Q: The target is a bacterial RidA family protein: MRVQFGDTVLLLISGTASVGPNGESLHPGDLRRQARRTFDNIKALLHSEAADWHDVVRTTVYLADMRDYDAFNEVRNAFYREETLIPFPASTCVEARLCRPDLLVEIEAMAVIPANRRA

The starting antibody Fv is: VH: EVQLVESGAEVKKPGASVKVSCKASGYTSTTQEIHWVRQAPGQRLEWMGWIKFQRPKTKYSQKFQDRVTITRDTSASTAYMELSSLRSEDTAIYYCARKAPSVDKSTGYPTAFYFYYWGQGTLVTVSS VL: QSALTQPASVSGSPGQSITISCTGTSSDDGGFNFVSWFQQHPGKAPKLMLYDLDFRSSGVSSRFSGSKSGNTASLTISGLQAEDEADYYCSSDADYDSRVFGGGTKLTVL

This is the structural model for those sequences.
């Protein structure tokens, strides 16, 4: 979703999870692969809007089980280093029952870009 | 579909520099990431670095960081890799490759974004 | 620098199945989850066969499959055909600040 305020665009990336091209759940039971896929799926959505992870200002992370937080955070930090993000997005991570029983993580994101960016 | 076309083969003397170009066609996005990978005869593929067109932002392999410069021309959808202070061991085929993040327009789900599209390769020969 | 270890060569007969291994340097549990496999015929650019361990690129035969056990990823080619004779490289996308390739495995079809 794009929301324009003058010369600034707010991108609202809905909750994204480890899903494939046909919407199927990927890597059931594997929090680390699910987390990485979720970050990569958000990357693809950002690129479709002429944005990238450097434009993300906030994420909200929903974990099915908070005991997975350390594993999730290792994947997140590796992804952020790979993308050379400076600074990291603001983040909140909470435990929540997700909409599909085979999904262990879901992430929503907010990005800010100038309105003159082109896809 | 994406196609990457690299510049032609080069013959250089030790101590010279080479600049290889990689033009993307079928590409309309300013968010593309172009990677450079080389392969010396009989050797493994070696990653050299990447450029993100939009900022631009670059990242270089520690092995090459002192000698490689990756640039781009957004209006031409072209990336460039320049390697300086050439030595005989720099004789290799130099490839550009692109990740292609995409979203299925009908479903809104990511279709495939770990695809690497590869250029045809540019042979750089360094000989005295 | 981290390395991915592959056997230098493997061989098989037409119709057989073969497996090519790719072993990473040991790291904490998540370090080797995002392996890609490339096929390279002589004089050609590499072709992405599998990504994210076991997902096939568009147009790649279902004879190619991927799996992982611990820090070893495997590419399996079933119903081996003459055109499968090529070099095969694994790579890891997620573990480091840079992309790492294995040393390559020459597959010979006898």
């Amino acid at each position: 979703m794009r929301v324009q305020f003058g010369d600034t665009v707010l991108l609202l990336i809905s909750g994204t999870a480890s899903v494939g091209p046909n919407g199927e759940s990927l890597h059931p039971g594997d929090l680390r692969r699910q987390a990485r896929r979720t970050f990569d799926n958000i990357k693809a959505l950002l690129h479709s809007e002429a944005a990238d992870w450097h434009d993300v200002v906030r994420t909200t992370v929903y974990l099915a089980d908070m005991r997975d937080y350390d594993a999730f955070n290792e994947v997140r930090n590796a992804f952020y280093r790979e993308e050379t993000l400076i600074p990291f997005p603001a983040s909140t991570c909470v435990e929540a029952r997700l909409c599909r029983p085979d999904l262990l993580v879901e992430i929503e994101a907010m990005a800010v870009i100038p309105a003159n960016r082109r896809a | 579909e994406v196609q990457l076309v690299e510049s032609g083969a080069e013959v250089k003397k030790p101590g010279a520099s080479v600049k290889v170009s990689c033009k993307a066609s079928g590409y309309t996005s300013t968010t593309q990431e172009i990677h450079w990978v080389r392969q010396a005869p009989g050797q493994r593929l070696e990653w050299m670095g990447w450029i993100k067109f939009q900022r631009p932002k670059t990242k270089y392999s520690q092995k090459f960081q002192d000698r490689v410069t990756i640039t781009r021309d957004t209006s031409a959808s072209t990336a460039y890799m320049e390697l300086s202070s050439l030595r005989s061991e720099d004789t290799a085929i130099y490839y550009c490759a692109r990740k292609a993040p995409s979203v299925d327009k009908s479903t809104g789900y990511p279709t495939a974004f770990y695809f690497y599209y590869w250029g045809q390769g540019t042979l750089v020969t360094v000989s005295s | 620098q981290s390395a991915l270890t592959q056997p230098a060569s493997v061989s098989g007969s037409p119709g057989q199945s073969i497996t090519i291994s790719c072993t990473g340097t040991s790291s904490d549990d998540g370090g080797f989850n995002f392996v890609s496999w490339f096929q390279q015929h002589p004089g050609k650019a590499p072709k992405l066969m599998l990504y994210d361990l076991d997902f096939r690129s568009s147009g790649v035969s279902s004879r190619f499959s991927g799996s992982k056990s611990g820090n070893t990823a495997s590419l399996t080619i079933s119903g081996l055909q003459a055109e499968d004779e090529a070099d095969y490289y694994c790579s890891s996308d997620a573990d480091y600040d840079s992309r790492v390739f294995g040393g390559g495995t020459k597959l010979t079809v006898l």

A: Every effect described rests on a modelled complex, so structures and outcomes alike are computed, not measured.

Q: With sequential numbering, H: and L: marking the antibody chains and target residues unprefixed, what do H:Glu33Arg, H:Gln54Phe, L:Phe34Met and L:Leu53Ala do?

A: Together they are predicted to be very damaging. H:Glu33, in CDR-H1, originally forms a salt bridge with Lys43, which arginine would probably repel. H:Gln54 hydrogen-bonds to Arg117 and the Ala50 backbone, L:Phe34 lies against Arg33 and Arg36, and L:Leu53 only grazes Arg33. The variant has no reliable placement, so its new contacts are unknown.

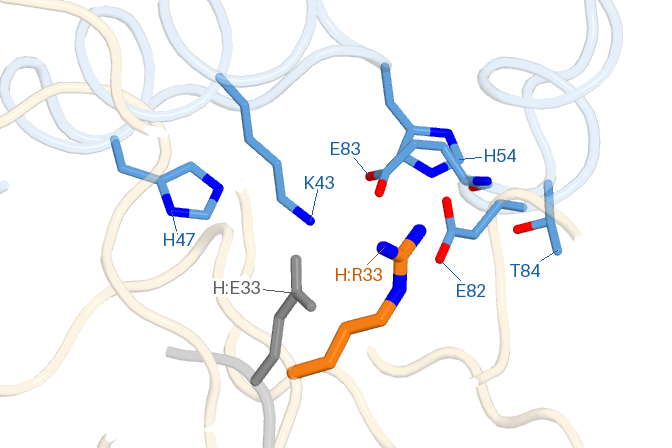
H:Glu33Arg is overlaid on the earlier pose near Lys43 and Glu83, with the old side chain gray, the new orange and target residues blue. These views use one predicted model apiece and draw its polar contacts as dashes; the description keeps to bonds found in a majority of the models.

Q: What about H:Thr28Arg, H:Gln54Leu, H:Arg55Tyr and L:Asp52Asn on the starting design?

A: Computed binding goes up, and this becomes the current lead. In CDR-H2, H:Arg55 pairs with Asp52 and Asp55 but sits near the like-charged Arg117. Tyrosine rests against Asp52, His54 and Asp55 and hydrogen-bonds to Asp55 and Arg117, so a neutral, polar ring may suit this mixed-charge patch better. H:Leu54 keeps the packing on Arg117 without glutamine's hydrogen bonds. L:Asn52 still bonds to His27 but loses the Arg37 salt bridge, and H:Arg28 makes no lasting contact. The credit cannot be divided among the four.

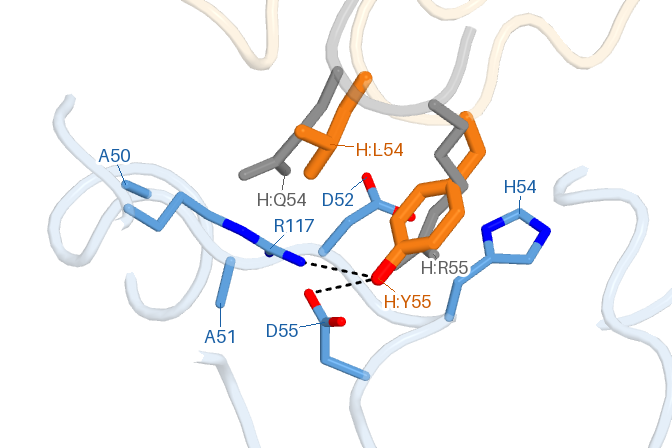
H:Arg55Tyr and H:Gln54Leu are shown with Asp52, His54, Asp55 and Arg117.

Q: How do H:Tyr55Pro, L:Leu53Ile and L:Phe55Met fare on that lead?

A: By the model, this variant is much less likely to bind, and no convincing complex emerges. Proline cannot supply H:Tyr55's hydrogen bonds and may distort the loop. In CDR-L2, the mutations also alter L:Leu53's contact with Arg33 and remove the ring covering Leu26 and His27.

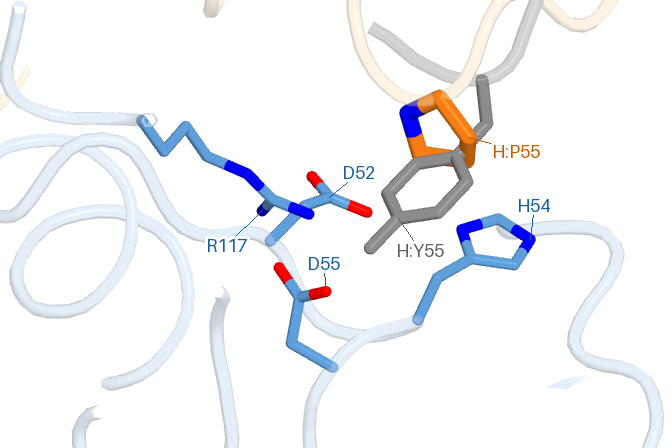
H:Tyr55Pro is shown with Asp52, His54, Asp55 and Arg117.

Q: And H:Tyr55Glu, H:Ser102Trp, H:Tyr109Met and L:Asp93Asn?

A: The set is predicted to be severely harmful, leaving the binding position uncertain. Glutamate would bring negative charge toward Asp52 and Asp55. In CDR-H3, tryptophan may crowd Ala44, which H:Ser102 touches, while methionine replaces a ring spread across Val19 and Pro21 to Gly23. L:Asn93 cannot keep aspartate's salt bridge to Arg36.

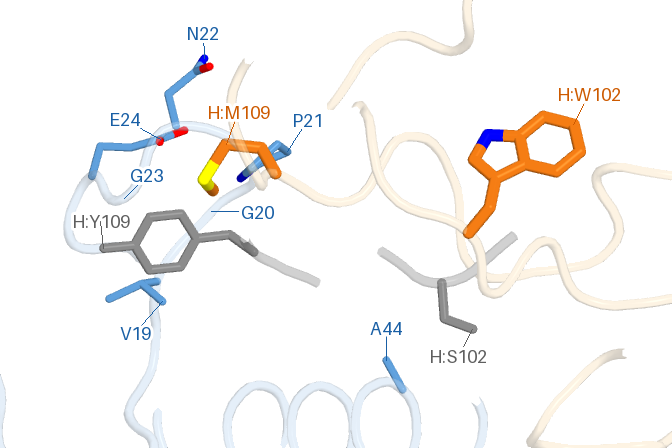
H:Tyr109Met and H:Ser102Trp are overlaid on the earlier pose beside Val19 to Glu24 and Ala44.

Q: What happens with H:Lys52His, H:Pro110Ile and H:Thr111Tyr?

A: Computed binding drops steeply, with no trustworthy pose. In the current lead, H:Lys52 forms salt bridges with both Asp52 and Glu83 and hydrogen-bonds to His54. The shorter, mostly neutral histidine is probably a poor substitute. H:Pro110 nestles against Asn41, Ala44 and Leu45, and H:Thr111 against Pro21, so bulkier replacements might disturb that fit.

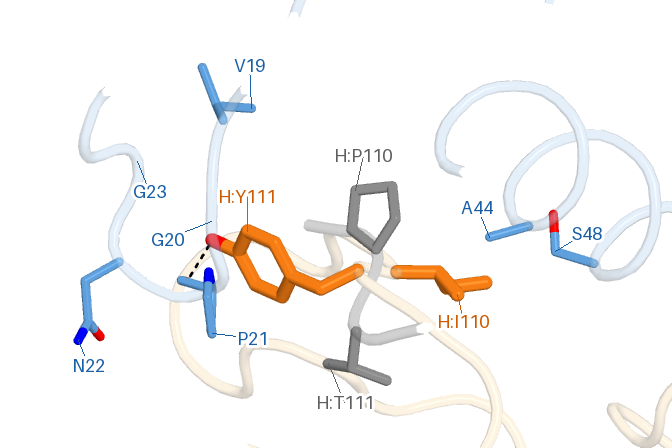
H:Pro110Ile and H:Thr111Tyr are shown with Val19 to Gly23, Ala44 and Ser48.

Q: The next step combines H:Leu54Lys, H:Lys59Asp and H:Ser102Gly. What is the result?

A: It is predicted to be highly damaging, and the Fv finds no dependable position. Lysine would put a positive charge where H:Leu54 leans on Arg117. Aspartate cannot donate H:Lys59's hydrogen bond to the Arg81 backbone, and glycine removes the side chain beside Ala44. Any of these could contribute.

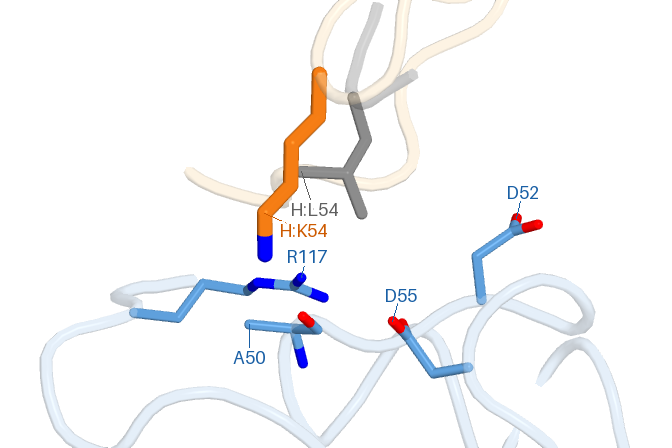
H:Leu54Lys is overlaid on the earlier pose near Ala50, Asp52, Asp55 and Arg117.

Q: What about H:Lys52Ile with L:Phe55Leu?

A: The model makes binding far less likely and gives no credible arrangement. Isoleucine cannot pair with Asp52 or Glu83, and leucine lacks the flat ring that meets Leu26 and His27. Both replacements of H:Lys52 fit a need for positive charge there, though neither comes alone.

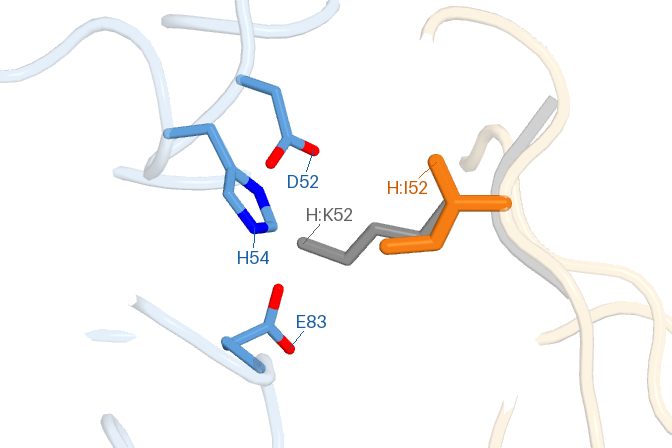
H:Lys52Ile is overlaid on the earlier pose with Asp52, His54 and Glu83.

Q: How does the lead respond to L:Asn33Asp and L:Asp95Ser?

A: The pair is predicted to be helpful and is carried forward. The pose shifts, and L:33, in CDR-L1, trades packing on Arg33 for a hydrogen bond to His27. In CDR-L3, L:Asp95 has no stable contact, whereas serine hydrogen-bonds to Asp40. Shedding a negative charge may let this loop approach the acidic residue, although either mutation could drive the gain.

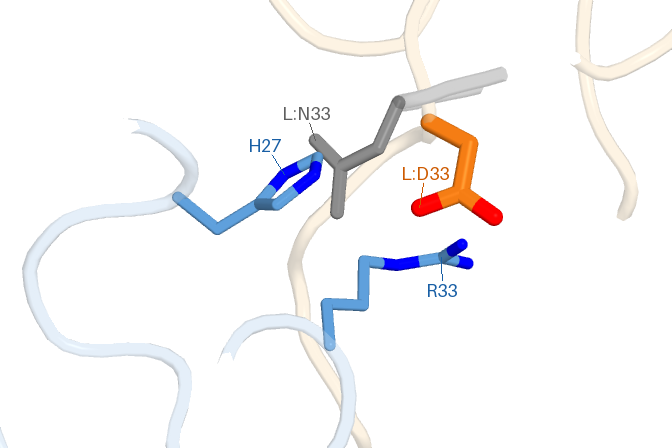
L:Asn33Asp is shown with His27 and Arg33, the old binder overlaid on the new pose.

Q: From there, what do H:Lys59Arg, H:Phe113Ile, L:Asp33Glu and L:Phe55Thr do?

A: Computed binding goes down. H:Phe113 covers Lys43, Ala44 and His47, and L:Phe55 now covers Pro21 and Asn22, but neither smaller replacement holds a contact. As the Fv shifts, L:Glu33 loses the His27 bond and lies near the like-charged Asp30, while H:59 moves from Glu82 to Thr84. Lost aromatic packing is a plausible cause.

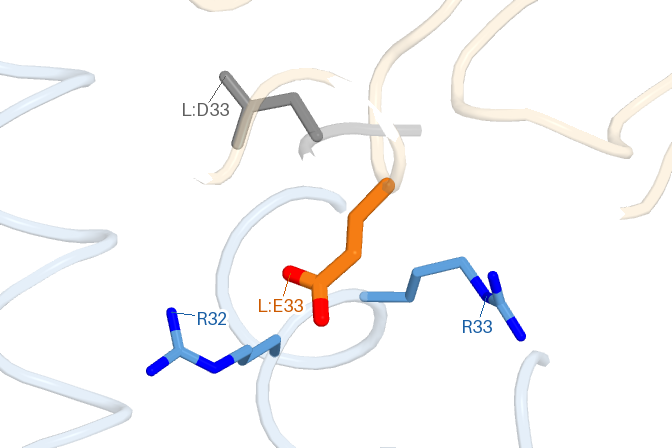
L:Asp33Glu is shown with Arg32 and Arg33, the old binder overlaid on the new pose.

Q: And H:Thr111Arg, H:Phe113Met and L:Asn52Val?

A: These are predicted to be harmful. In an altered pose, H:Arg111 rests on Pro21, which threonine only brushes, but H:Met113 fails to keep the ring's helix contacts. L:Val52 gives up asparagine's packing on Pro21 and hydrogen bond to Arg37. A hydrophobic side chain alone seems insufficient at H:113.

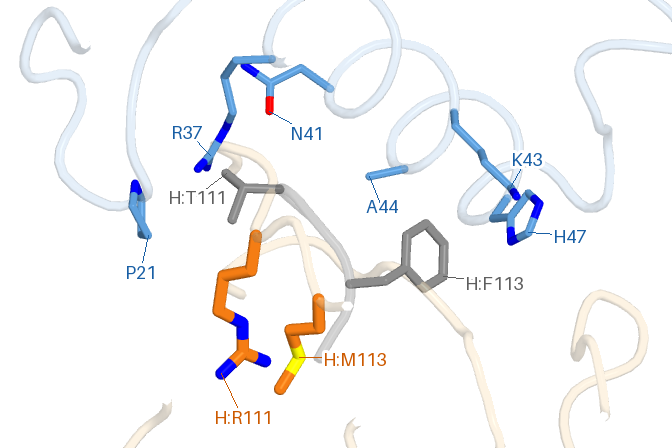
H:Phe113Met and H:Thr111Arg are shown with Pro21, Lys43, Ala44 and His47.

Q: What follows from L:Phe32Leu and L:Arg99Gly?

A: This version is less likely to bind, by the model. L:Phe32 has only a glancing contact with Arg33, and leucine keeps none. Glycine removes the salt bridge from L:Arg99, in CDR-L3, to Glu82, which looks the larger loss. The pose also moves, bringing L:Asp33 near the acidic Glu24.

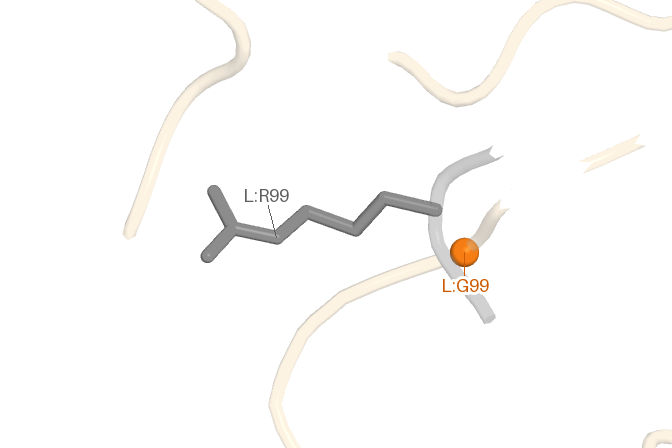
L:Arg99Gly is shown with the old binder overlaid on the new pose and no target residue close enough to draw.

Q: Suppose L:Arg99Gly comes with L:Gly31Asp and L:Phe55Met instead?

A: Computed binding falls sharply. L:Gly31's backbone bond to Arg33 gives way to an aspartate that bonds to His27 and pairs with Arg37. However, the Glu82 salt bridge disappears again, and L:Met55 loses hold of Pro21 and Asn22 in the shifted complex. The new contacts apparently cannot compensate.

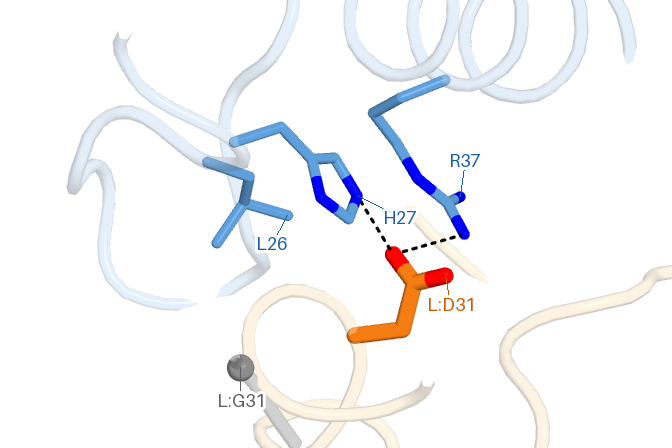
L:Gly31Asp is shown with Leu26, His27 and Arg37, the old binder overlaid on the new pose.

Q: What do H:Gln32Asp and L:Asp93Tyr do to the current lead?

A: The combination is predicted to be strongly damaging. Neither original residue has a persistent contact in this lead. H:Asp32 skims His47 and L:Tyr93 lies against Glu82, but the Fv moves and H:Lys52 loses hydrogen bonds to His54 and the Glu83 backbone. That may matter, though the local contacts do not explain so large a drop.

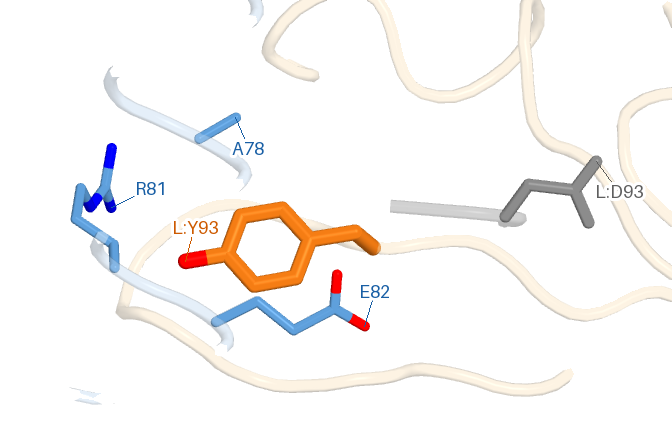
L:Asp93Tyr is shown with Ala78, Arg81 and Glu82, the old binder overlaid on the new pose.

Q: And L:Asn52Asp, L:Asp93Tyr and L:Ser95Ala?

A: This step is predicted to be advantageous and becomes the current lead. L:Tyr93 now packs against both Ala78 and Glu82 on a target helix. L:Asp52 leaves Pro21 and Arg37 and only grazes Arg33 and Arg36, while L:Ala95 gives up the bonds to Asp40. With the pose shifted, H:Thr31 gains a hydrogen bond to His47 and H:Trp50 meets Thr84. The same tyrosine appears in the previous step, so its value probably depends on the accompanying mutations.

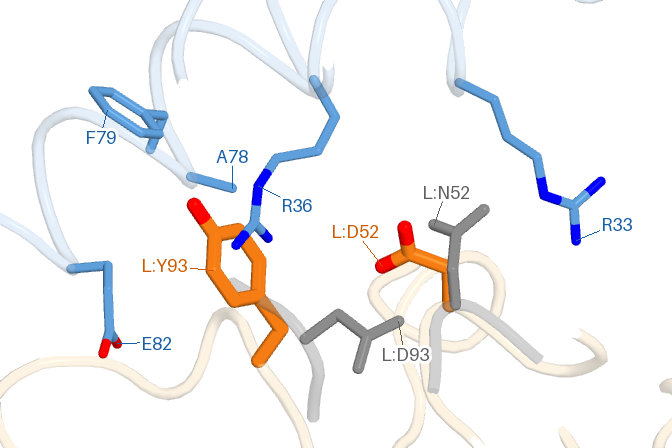
L:Asn52Asp and L:Asp93Tyr are shown with Arg33, Arg36, Ala78 and Glu82, the old binder overlaid on the new pose.

Q: Which design is best overall?

A: That lead, which has a confidently modelled interface and far better predicted binding than the start. It keeps H:Thr28Arg, H:Gln54Leu, H:Arg55Tyr, L:Asn33Asp, L:Asp93Tyr and L:Asp95Ala, with L:52 back to aspartate.

Its sequence is: VH: EVQLVESGAEVKKPGASVKVSCKASGYRSTTQEIHWVRQAPGQRLEWMGWIKFLYPKTKYSQKFQDRVTITRDTSASTAYMELSSLRSEDTAIYYCARKAPSVDKSTGYPTAFYFYYWGQGTLVTVSS VL: QSALTQPASVSGSPGQSITISCTGTSSDDGGFDFVSWFQQHPGKAPKLMLYDLDFRSSGVSSRFSGSKSGNTASLTISGLQAEDEADYYCSSYAAYDSRVFGGGTKLTVL

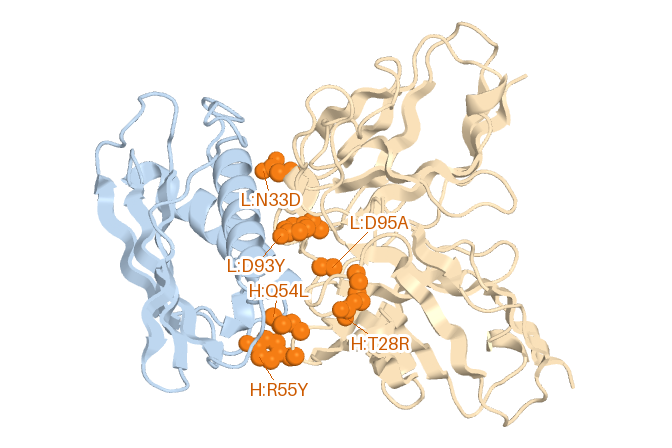
The whole final complex shows the target pale blue, the binder pale orange and side chains differing from the start as orange spheres.

Q: What does this target want from a binder?

A: The predictions favor matched charges interspersed with aromatic packing, although grouped mutations make each preference an inference. Positive side chains meet the acidic sites: H:Lys52 pairs with Asp52 and Glu83, and H:Lys99 and L:Arg99 with Glu82. Negative ones meet the basic sites: H:Glu33 with Lys43, L:Asp29 with Arg81, L:Asp33 with Arg32 and L:Asp54 with Arg33.

Rings cover the surfaces between, with H:Tyr55 on His54 and Asp55, H:Phe113 along the helix from Asp40 to His47, H:Tyr109 on Pro21, L:Phe34 on Arg36 and Val75, L:Phe55 on His27 and Arg33, and L:Tyr93 on Ala78 and Glu82. Neutral residues appear to suit H:54, beside Arg117, and L:95.

The predictions argue against removing the charge of H:Lys52 or L:Arg99, reversing that of H:Glu33, putting proline or glutamate at H:55, and exchanging the rings of H:Phe113 or L:Phe55 for nonaromatic side chains.